Scientist: The target is the endoribonuclease YoeB from Lactobacillales: MSQWIIIPHKLVKRDDIPKLEQASLKEDFNEIVAILKENPYSRVRRMEKLNPKNREIYSMRINVQHRVVYTIDKKQKLVKIWSAWSHYEQRVPKK

The starting nanobody, numbered sequentially along its chain, is: QVQLQESGGGLVQPGGSLRLSCAASGTDFSSNTLGWYRQAPGKERELVASIYSSGSTGYAESVEGRFTISRDNVKNTLYLQMNSLKPEDTAMYYCRDFDDDSWGQGTQVTVSS

Predicted complex (target, then binder):
């Protein structure tokens, strides 16, 4: 198994993806998902680790306004996408 | 509450076959990503096979070509068909629903000559 499992948060599926479709940004989102499936540590699309750095929360830019916010579980080979449109803080686990 | 219940494990000779089942309640498998994990004594739990709602599947290298993951959305049940079993397949096998972050209790598979 060479690919990572990508699981969007329920609110990404319900809220964020429809907004991305309406804004004609779904293809950019799909490209980021494809990148994450191959290697979630890729340093593309202005990838950054969000503050505070010890929370291990990452982002990749969809455009100047929006980003995919995600966490990586290396042991389970799984990536959870927490946000693709709205603020991510209310969705991600604290610590 | 989401509940996942595995069954179908047992003792089998090398080269044999088993079919594991995972019945779900409290969730609808049809739109979820599911998988099978296993844990051998002294090892960490590892992903064996996965299936997306689209039907797309993935397998660990160690089982590819021998194991087949499938689901029956009418019965709300996940399956793992295990063929050509080897002693290294001996483990506790767990069903997982990735969308609900839920696990079954496990079913033991023992492959012994």
């Amino acid at each position: 198994m060479s690919q990572w499992i990508i699981i969007p948060h329920k609110l990404v599926k319900r809220d964020d993806i429809p907004k991305l479709e309406q804004a004609s940004l779904k293809e950019d989102f799909n490209e980021i998902v494809a990148i994450l499936k191959e290697n979630p540590y890729s340093r593309v699309r202005r990838m950054e680790k969000l503050n505070p750095k010890n929370r291990e929360i990452y982002s990749m830019r969809i455009n100047v306004q929006h980003r995919v916010v995600y966490t990586i579980d290396k042991k389970q080979k799984l990536v959870k996408i927490w946000s693709a449109w709205s603020h991510y803080e209310q969705r991600v686990p604290k610590k | 509450q989401v509940q996942l219940q595995e069954s179908g494990g047992g003792l089998v000779q090398p080269g044999g076959s088993l079919r594991l089942s995972c019945a779900a309640s409290g969730t609808d498998f049809s739109s979820n990503t599911l998988g099978w994990y296993r844990q051998a004594p002294g090892k960490e739990r590892e992903l064996v096979a996965s299936i997306y709602s689209s039907g797309s599947t993935g397998y660990a290298e160690s089982v590819e070509g021998r194991f087949t993951i499938s689901r029956d959305n009418v019965k709300n049940t996940l399956y793992l068909q295990m063929n050509s079993l080897k002693p290294e397949d001996t483990a506790m096998y767990y069903c997982r629903d990735f969308d609900d972050d839920s696990w079954g209790q496990g079913t033991q598979v023992t492959v012994s000559s």

Colleague: All the structures and binding changes here are computed, and none is confirmed by measurement.

Scientist: In the nanobody's CDR3, F98 rests against the target's I5, I7 and L78. What does F98V do?

Colleague: It is predicted to impair binding, and the variant has no reliable placement on the target. Valine is hydrophobic too, but probably too short to cover those strand residues as the ring does. The starting design remains the incumbent.

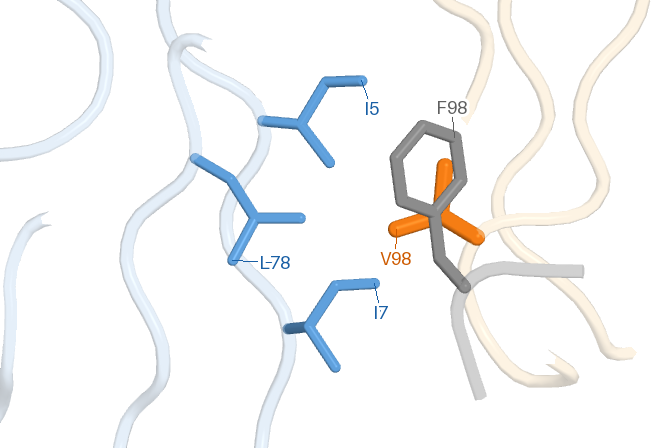
F98V beside target I5, I7 and L78, with the old side chain gray, the new one orange and the target's residues blue. Dashes in these pictures mark polar contacts in a single prediction; the discussion ignores those that don't recur across predictions.

Scientist: T33, in CDR1, lies against the target's I7. What about T33K?

Colleague: The prediction is impaired binding, with no trustworthy arrangement of the complex, so we keep threonine. A long, charged lysine is likely a poor neighbor for isoleucine, where its charge would be partly shielded from water.

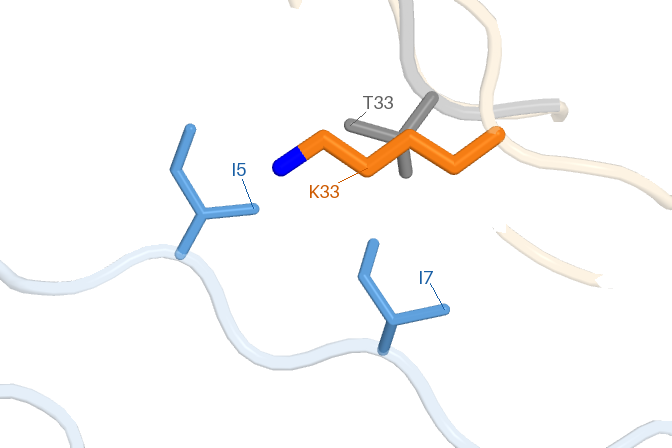
T33K with target I5 and I7.

Scientist: D99, in CDR3, forms a salt bridge with the target's K13. How does D99Y fare?

Colleague: That substitution is predicted to impair binding, and where the nanobody sits becomes uncertain. Tyrosine removes the charge that pairs with K13 and adds a large ring, and either could be responsible. The incumbent stands.

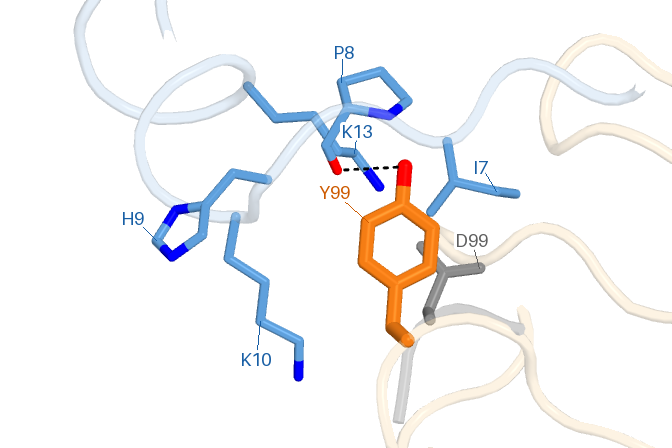
D99Y with target I7, P8, H9, K10 and K13.

Scientist: T57, in CDR2, has no consistent contact with the target. What happens with T57A?

Colleague: Binding is predicted to improve, and this variant becomes the incumbent. A57 makes no consistent contact either, but the backbone of the nanobody's S31 gains a hydrogen bond to the target's K13. The effect seems indirect, perhaps a shift in how the loops settle; nothing at position 57 itself explains it.

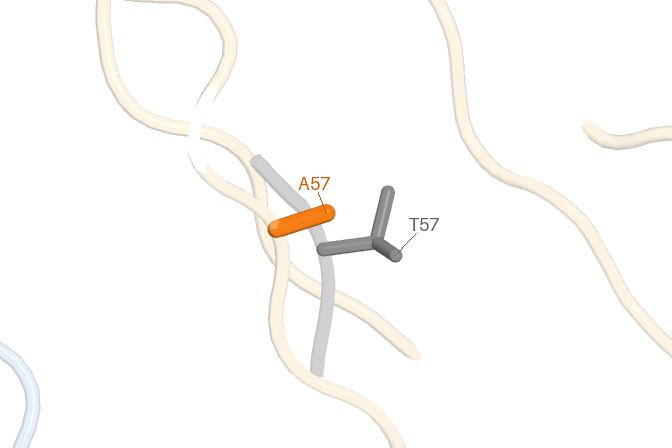
T57A, with no target residue near enough to draw.

Scientist: Take T33V+A57T+D99N, which restores threonine at the noncontacting position 57. In the incumbent, T33 meets the target's I7 and D99 pairs with its K13.

Colleague: Predicted binding is essentially unchanged, so the T57A design stays. V33 still meets I7, N99 only grazes I7, P8 and K13, and the nanobody's Y52 gains a close contact with target I6. The salt bridge thus appears dispensable in this combination, although gains and losses among the substitutions may cancel.

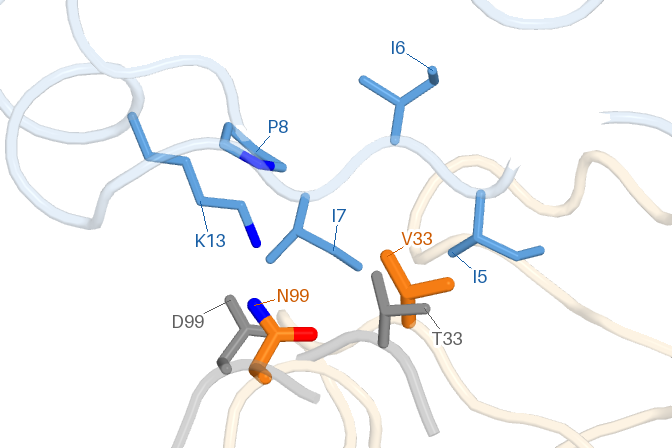
T33V and D99N with target I5, I6, I7, P8 and K13.

Scientist: Y59, in CDR2, just brushes the target's M1. And Y59R?

Colleague: It is predicted to leave binding about the same and is not carried forward. R59 has no lasting contact with the target. The tyrosine's faint touch probably contributes little, and arginine finds nothing to replace it.

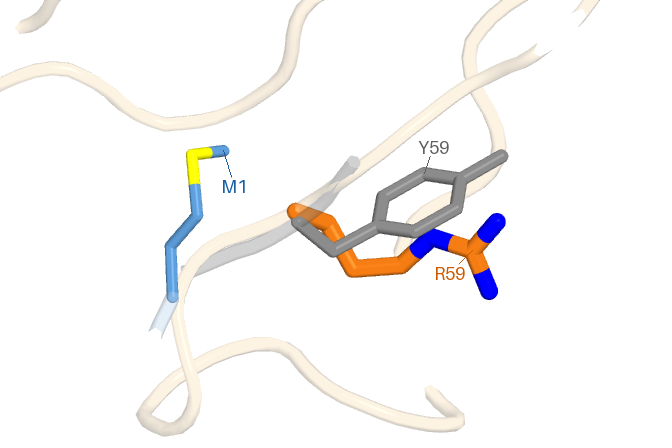
Y59R with target M1.

Scientist: S50, also in CDR2, is only marginally in contact with the target's I5. What comes of S50Q?

Colleague: No appreciable change in binding is predicted, and the incumbent keeps its serine. Q50 does settle against I5, presumably because its longer side chain spans the gap, but that contact alone brings no evident benefit.

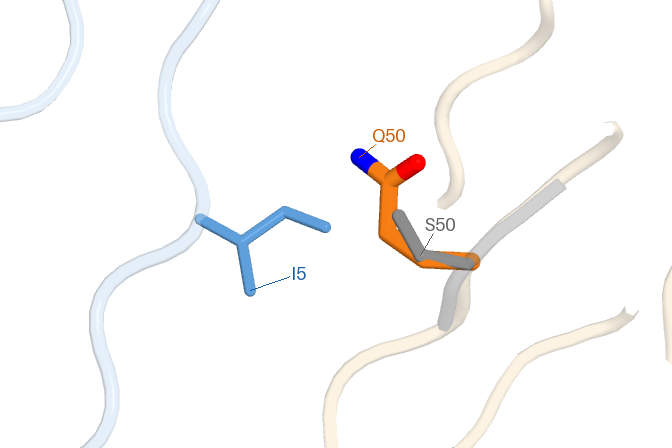
S50Q with target I5.

Scientist: What about D99Y in the T57A background, where D99 still bridges to the target's K13?

Colleague: Here it is predicted to impair binding severely, leaving no dependable model of the complex. Since asparagine is tolerated in the earlier combination, tyrosine's bulk may matter beyond the lost charge. We retain D99.

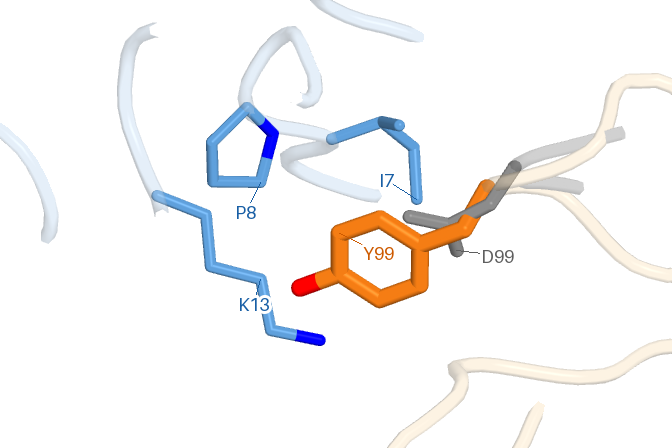
D99Y with target I7, P8 and K13.

Scientist: Consider Y52F+R96K+F98W. Y52, in CDR2, hydrogen bonds to the backbone of target I6 and leans on K37. In CDR3, R96 hydrogen bonds to target Q76, and F98 covers I5, I7 and L78.

Colleague: Together they are predicted to impair binding greatly, and the incumbent holds. The variant finds no convincing position on the target. Each substitution looks conservative, yet phenylalanine lacks the hydroxyl, lysine lacks arginine's broad hydrogen-bonding group, and tryptophan needs more room. This variant cannot tell us which matters most.

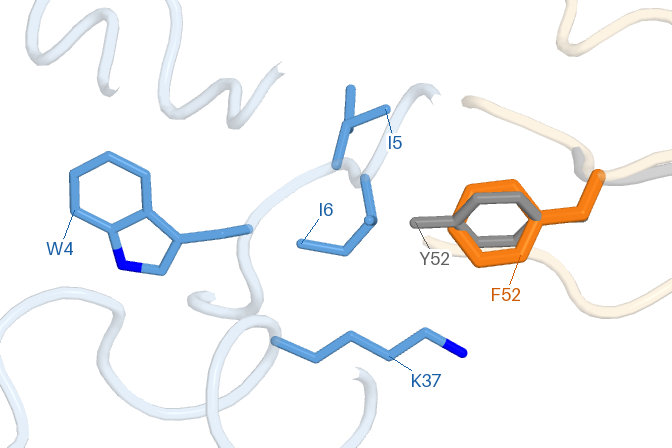
Y52F, with the variant laid onto the earlier design's pose, beside target W4, I5, I6 and K37.

Scientist: And S31D+T33L+Y52V? In CDR1, the S31 backbone bonds to target K13 and T33 touches I7, while Y52 engages the I6 backbone and K37.

Colleague: The set is predicted to impair binding sharply, so none of it is kept. No binding mode emerges with any certainty. Valine has neither tyrosine's reach nor its hydroxyl, leucine may crowd the space near I7, and any attraction between aspartate and K13 seems insufficient to compensate. Their individual effects are unresolved.

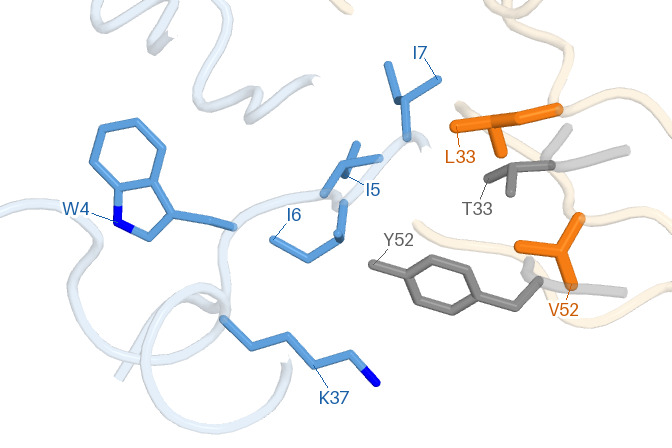
T33L and Y52V with target W4, I5, I6, I7 and K37.

Scientist: How about S30P+S50Q+G58N? Neither S30 in CDR1 nor G58 in CDR2 touches the target consistently, and S50 skims its I5.

Colleague: This combination is predicted to improve binding substantially, making it the incumbent. Q50 lies against I5, N58 reaches target M1, and the nanobody's N32 gains a hydrogen bond to target K13. P30 stays clear of the target, though proline might stiffen CDR1 in a useful shape. Because S50Q alone is neutral in the predictions, the gain probably needs one or both of the others, but no single substitution can take the credit.

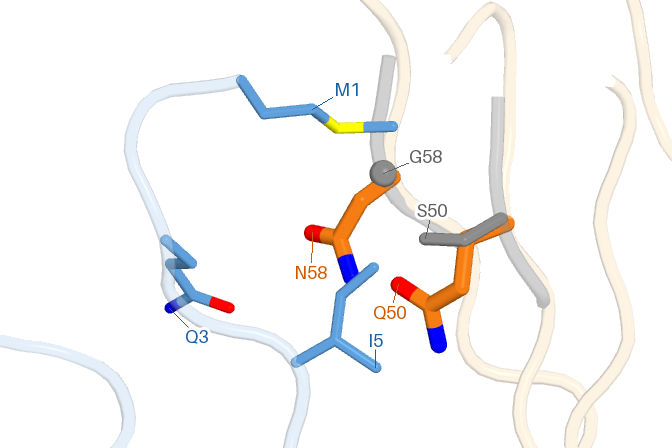
S50Q and G58N with target M1, Q3 and I5.

Scientist: What does Y52F do by itself? Y52 still bonds to the target's I6 backbone and contacts K37.

Colleague: It is predicted to impair binding markedly, and the docking becomes unreliable. Only the hydroxyl is removed, which suggests that its hydrogen bond to the target's strand helps hold the nanobody in position. That loss could also contribute to both earlier combinations that replace Y52. Tyrosine stays.

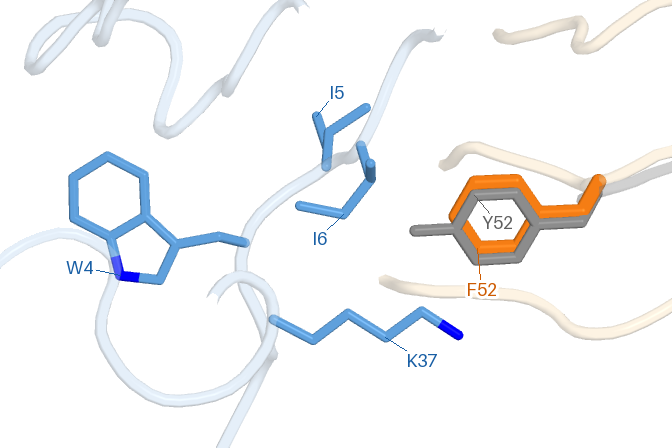
Y52F with target W4, I5, I6 and K37.

Scientist: Now S31V+Y59F+F98L. The S31 backbone bonds to target K13, Y59 lightly touches M1, and F98 sits on I5, I7 and L78.

Colleague: The variant is predicted to impair binding by a wide margin and does not displace the incumbent. V31 keeps the backbone bond and F59 still brushes M1, while L98 meets I5 and I7 but loses L78. Incomplete coverage of that hydrophobic patch is a plausible cause, consistent with F98V, though the other substitutions may contribute.

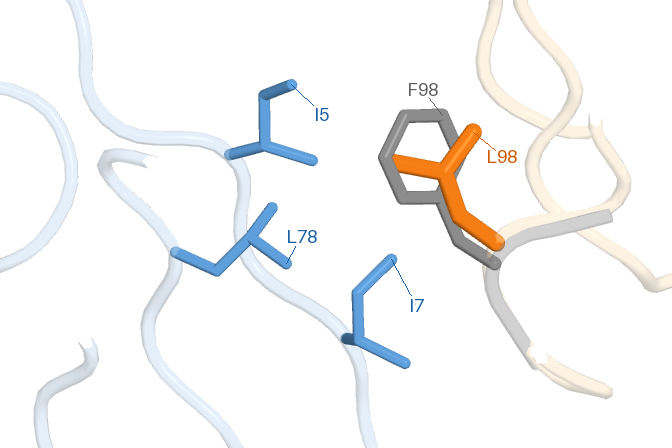
F98L with target I5, I7 and L78.

Scientist: What of Y52W+R96H+F98Q? These replace the residues that engage, respectively, the target's I6 backbone and K37, its Q76, and its I5, I7 and L78.

Colleague: They are predicted to impair binding heavily, and we keep the incumbent. The computed complex is too uncertain to assign contacts. Tryptophan cannot put a hydrogen-bonding group where tyrosine does, histidine is shorter than arginine, and glutamine brings a polar group to a greasy surface. Any or all could be at fault.

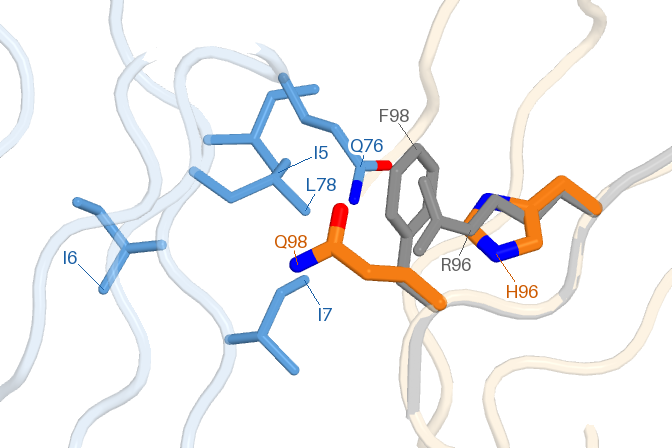
F98Q and R96H, with the variant laid onto the earlier design's pose, beside target I5, I6, I7, Q76 and L78.

Scientist: T33 still rests on the target's I7. What happens with T33V alone?

Colleague: It is predicted to improve binding, and it joins the incumbent. V33 makes only glancing contact with target I5 and I6, while the nanobody's S31 adds a further hydrogen bond to target K13. Valine keeps threonine's size and branching but swaps a hydroxyl for a methyl, which may suit these nonpolar surroundings and let CDR1 adjust. Its own contacts do not explain the gain.

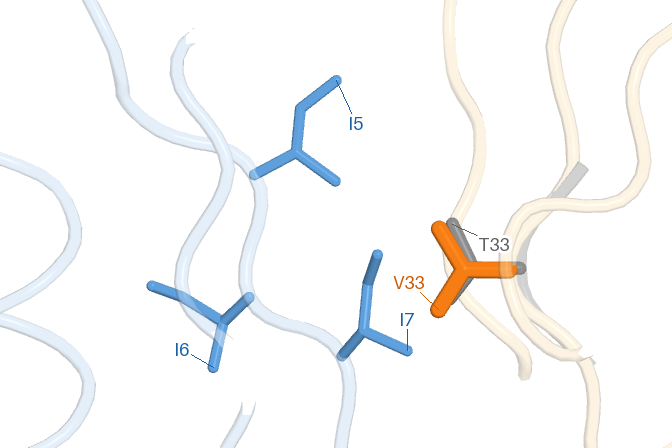
T33V with target I5, I6 and I7.

Scientist: With V33 in place, Y52 retains its bond to the target's I6 backbone and its contact with K37. How does Y52F fare here?

Colleague: Once again it is predicted to impair binding severely, with no credible placement of the nanobody, so Y52 remains. The same result in both backgrounds strengthens the inference that the hydroxyl matters.

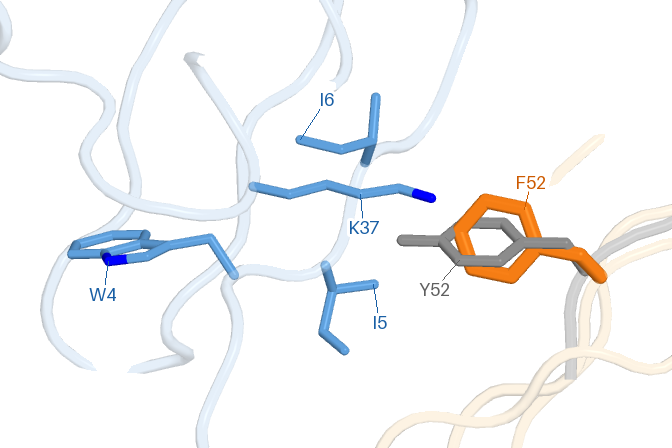
Y52F in the V33 background, with target W4, I5, I6 and K37.

Scientist: Which design comes out best overall?

Colleague: The one carrying S30P+T33V+S50Q+T57A+G58N. It is predicted to improve binding greatly over the start, and its interface is modelled with confidence: QVQLQESGGGLVQPGGSLRLSCAASGTDFPSNVLGWYRQAPGKERELVAQIYSSGSANYAESVEGRFTISRDNVKNTLYLQMNSLKPEDTAMYYCRDFDDDSWGQGTQVTVSS

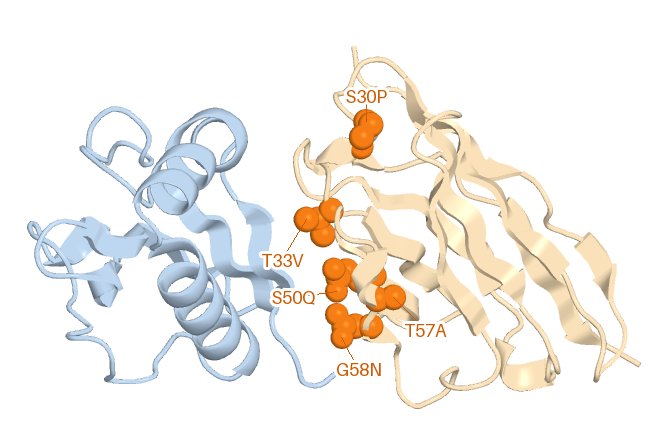
The whole final complex, with the target pale blue, the nanobody pale orange and the side chains that differ from the start as orange spheres.

Scientist: So what does this target want from a binder?

Colleague: The predictions favor hydrophobic cover for the target's I5, I7 and L78, with polar anchors around it. On the nanobody, that means phenylalanine at 98 and tyrosine at 52, whose hydroxyl can reach the I6 backbone. Target K13 is served by a small acidic residue at 99 and by hydrogen bonds from S31. R96 supplies a bond to Q76, although its importance is never tested alone.

Position 33 favors a compact, nonpolar valine. Q50 against I5 and N58 against M1 are favored as a set with P30, while framework L47 also meets M1. Alanine is preferred at 57 despite making no steady contact, and 59 tolerates arginine. The predictions argue against shrinking F98, removing the Y52 hydroxyl, placing lysine at 33 or putting a bulky tyrosine at 99.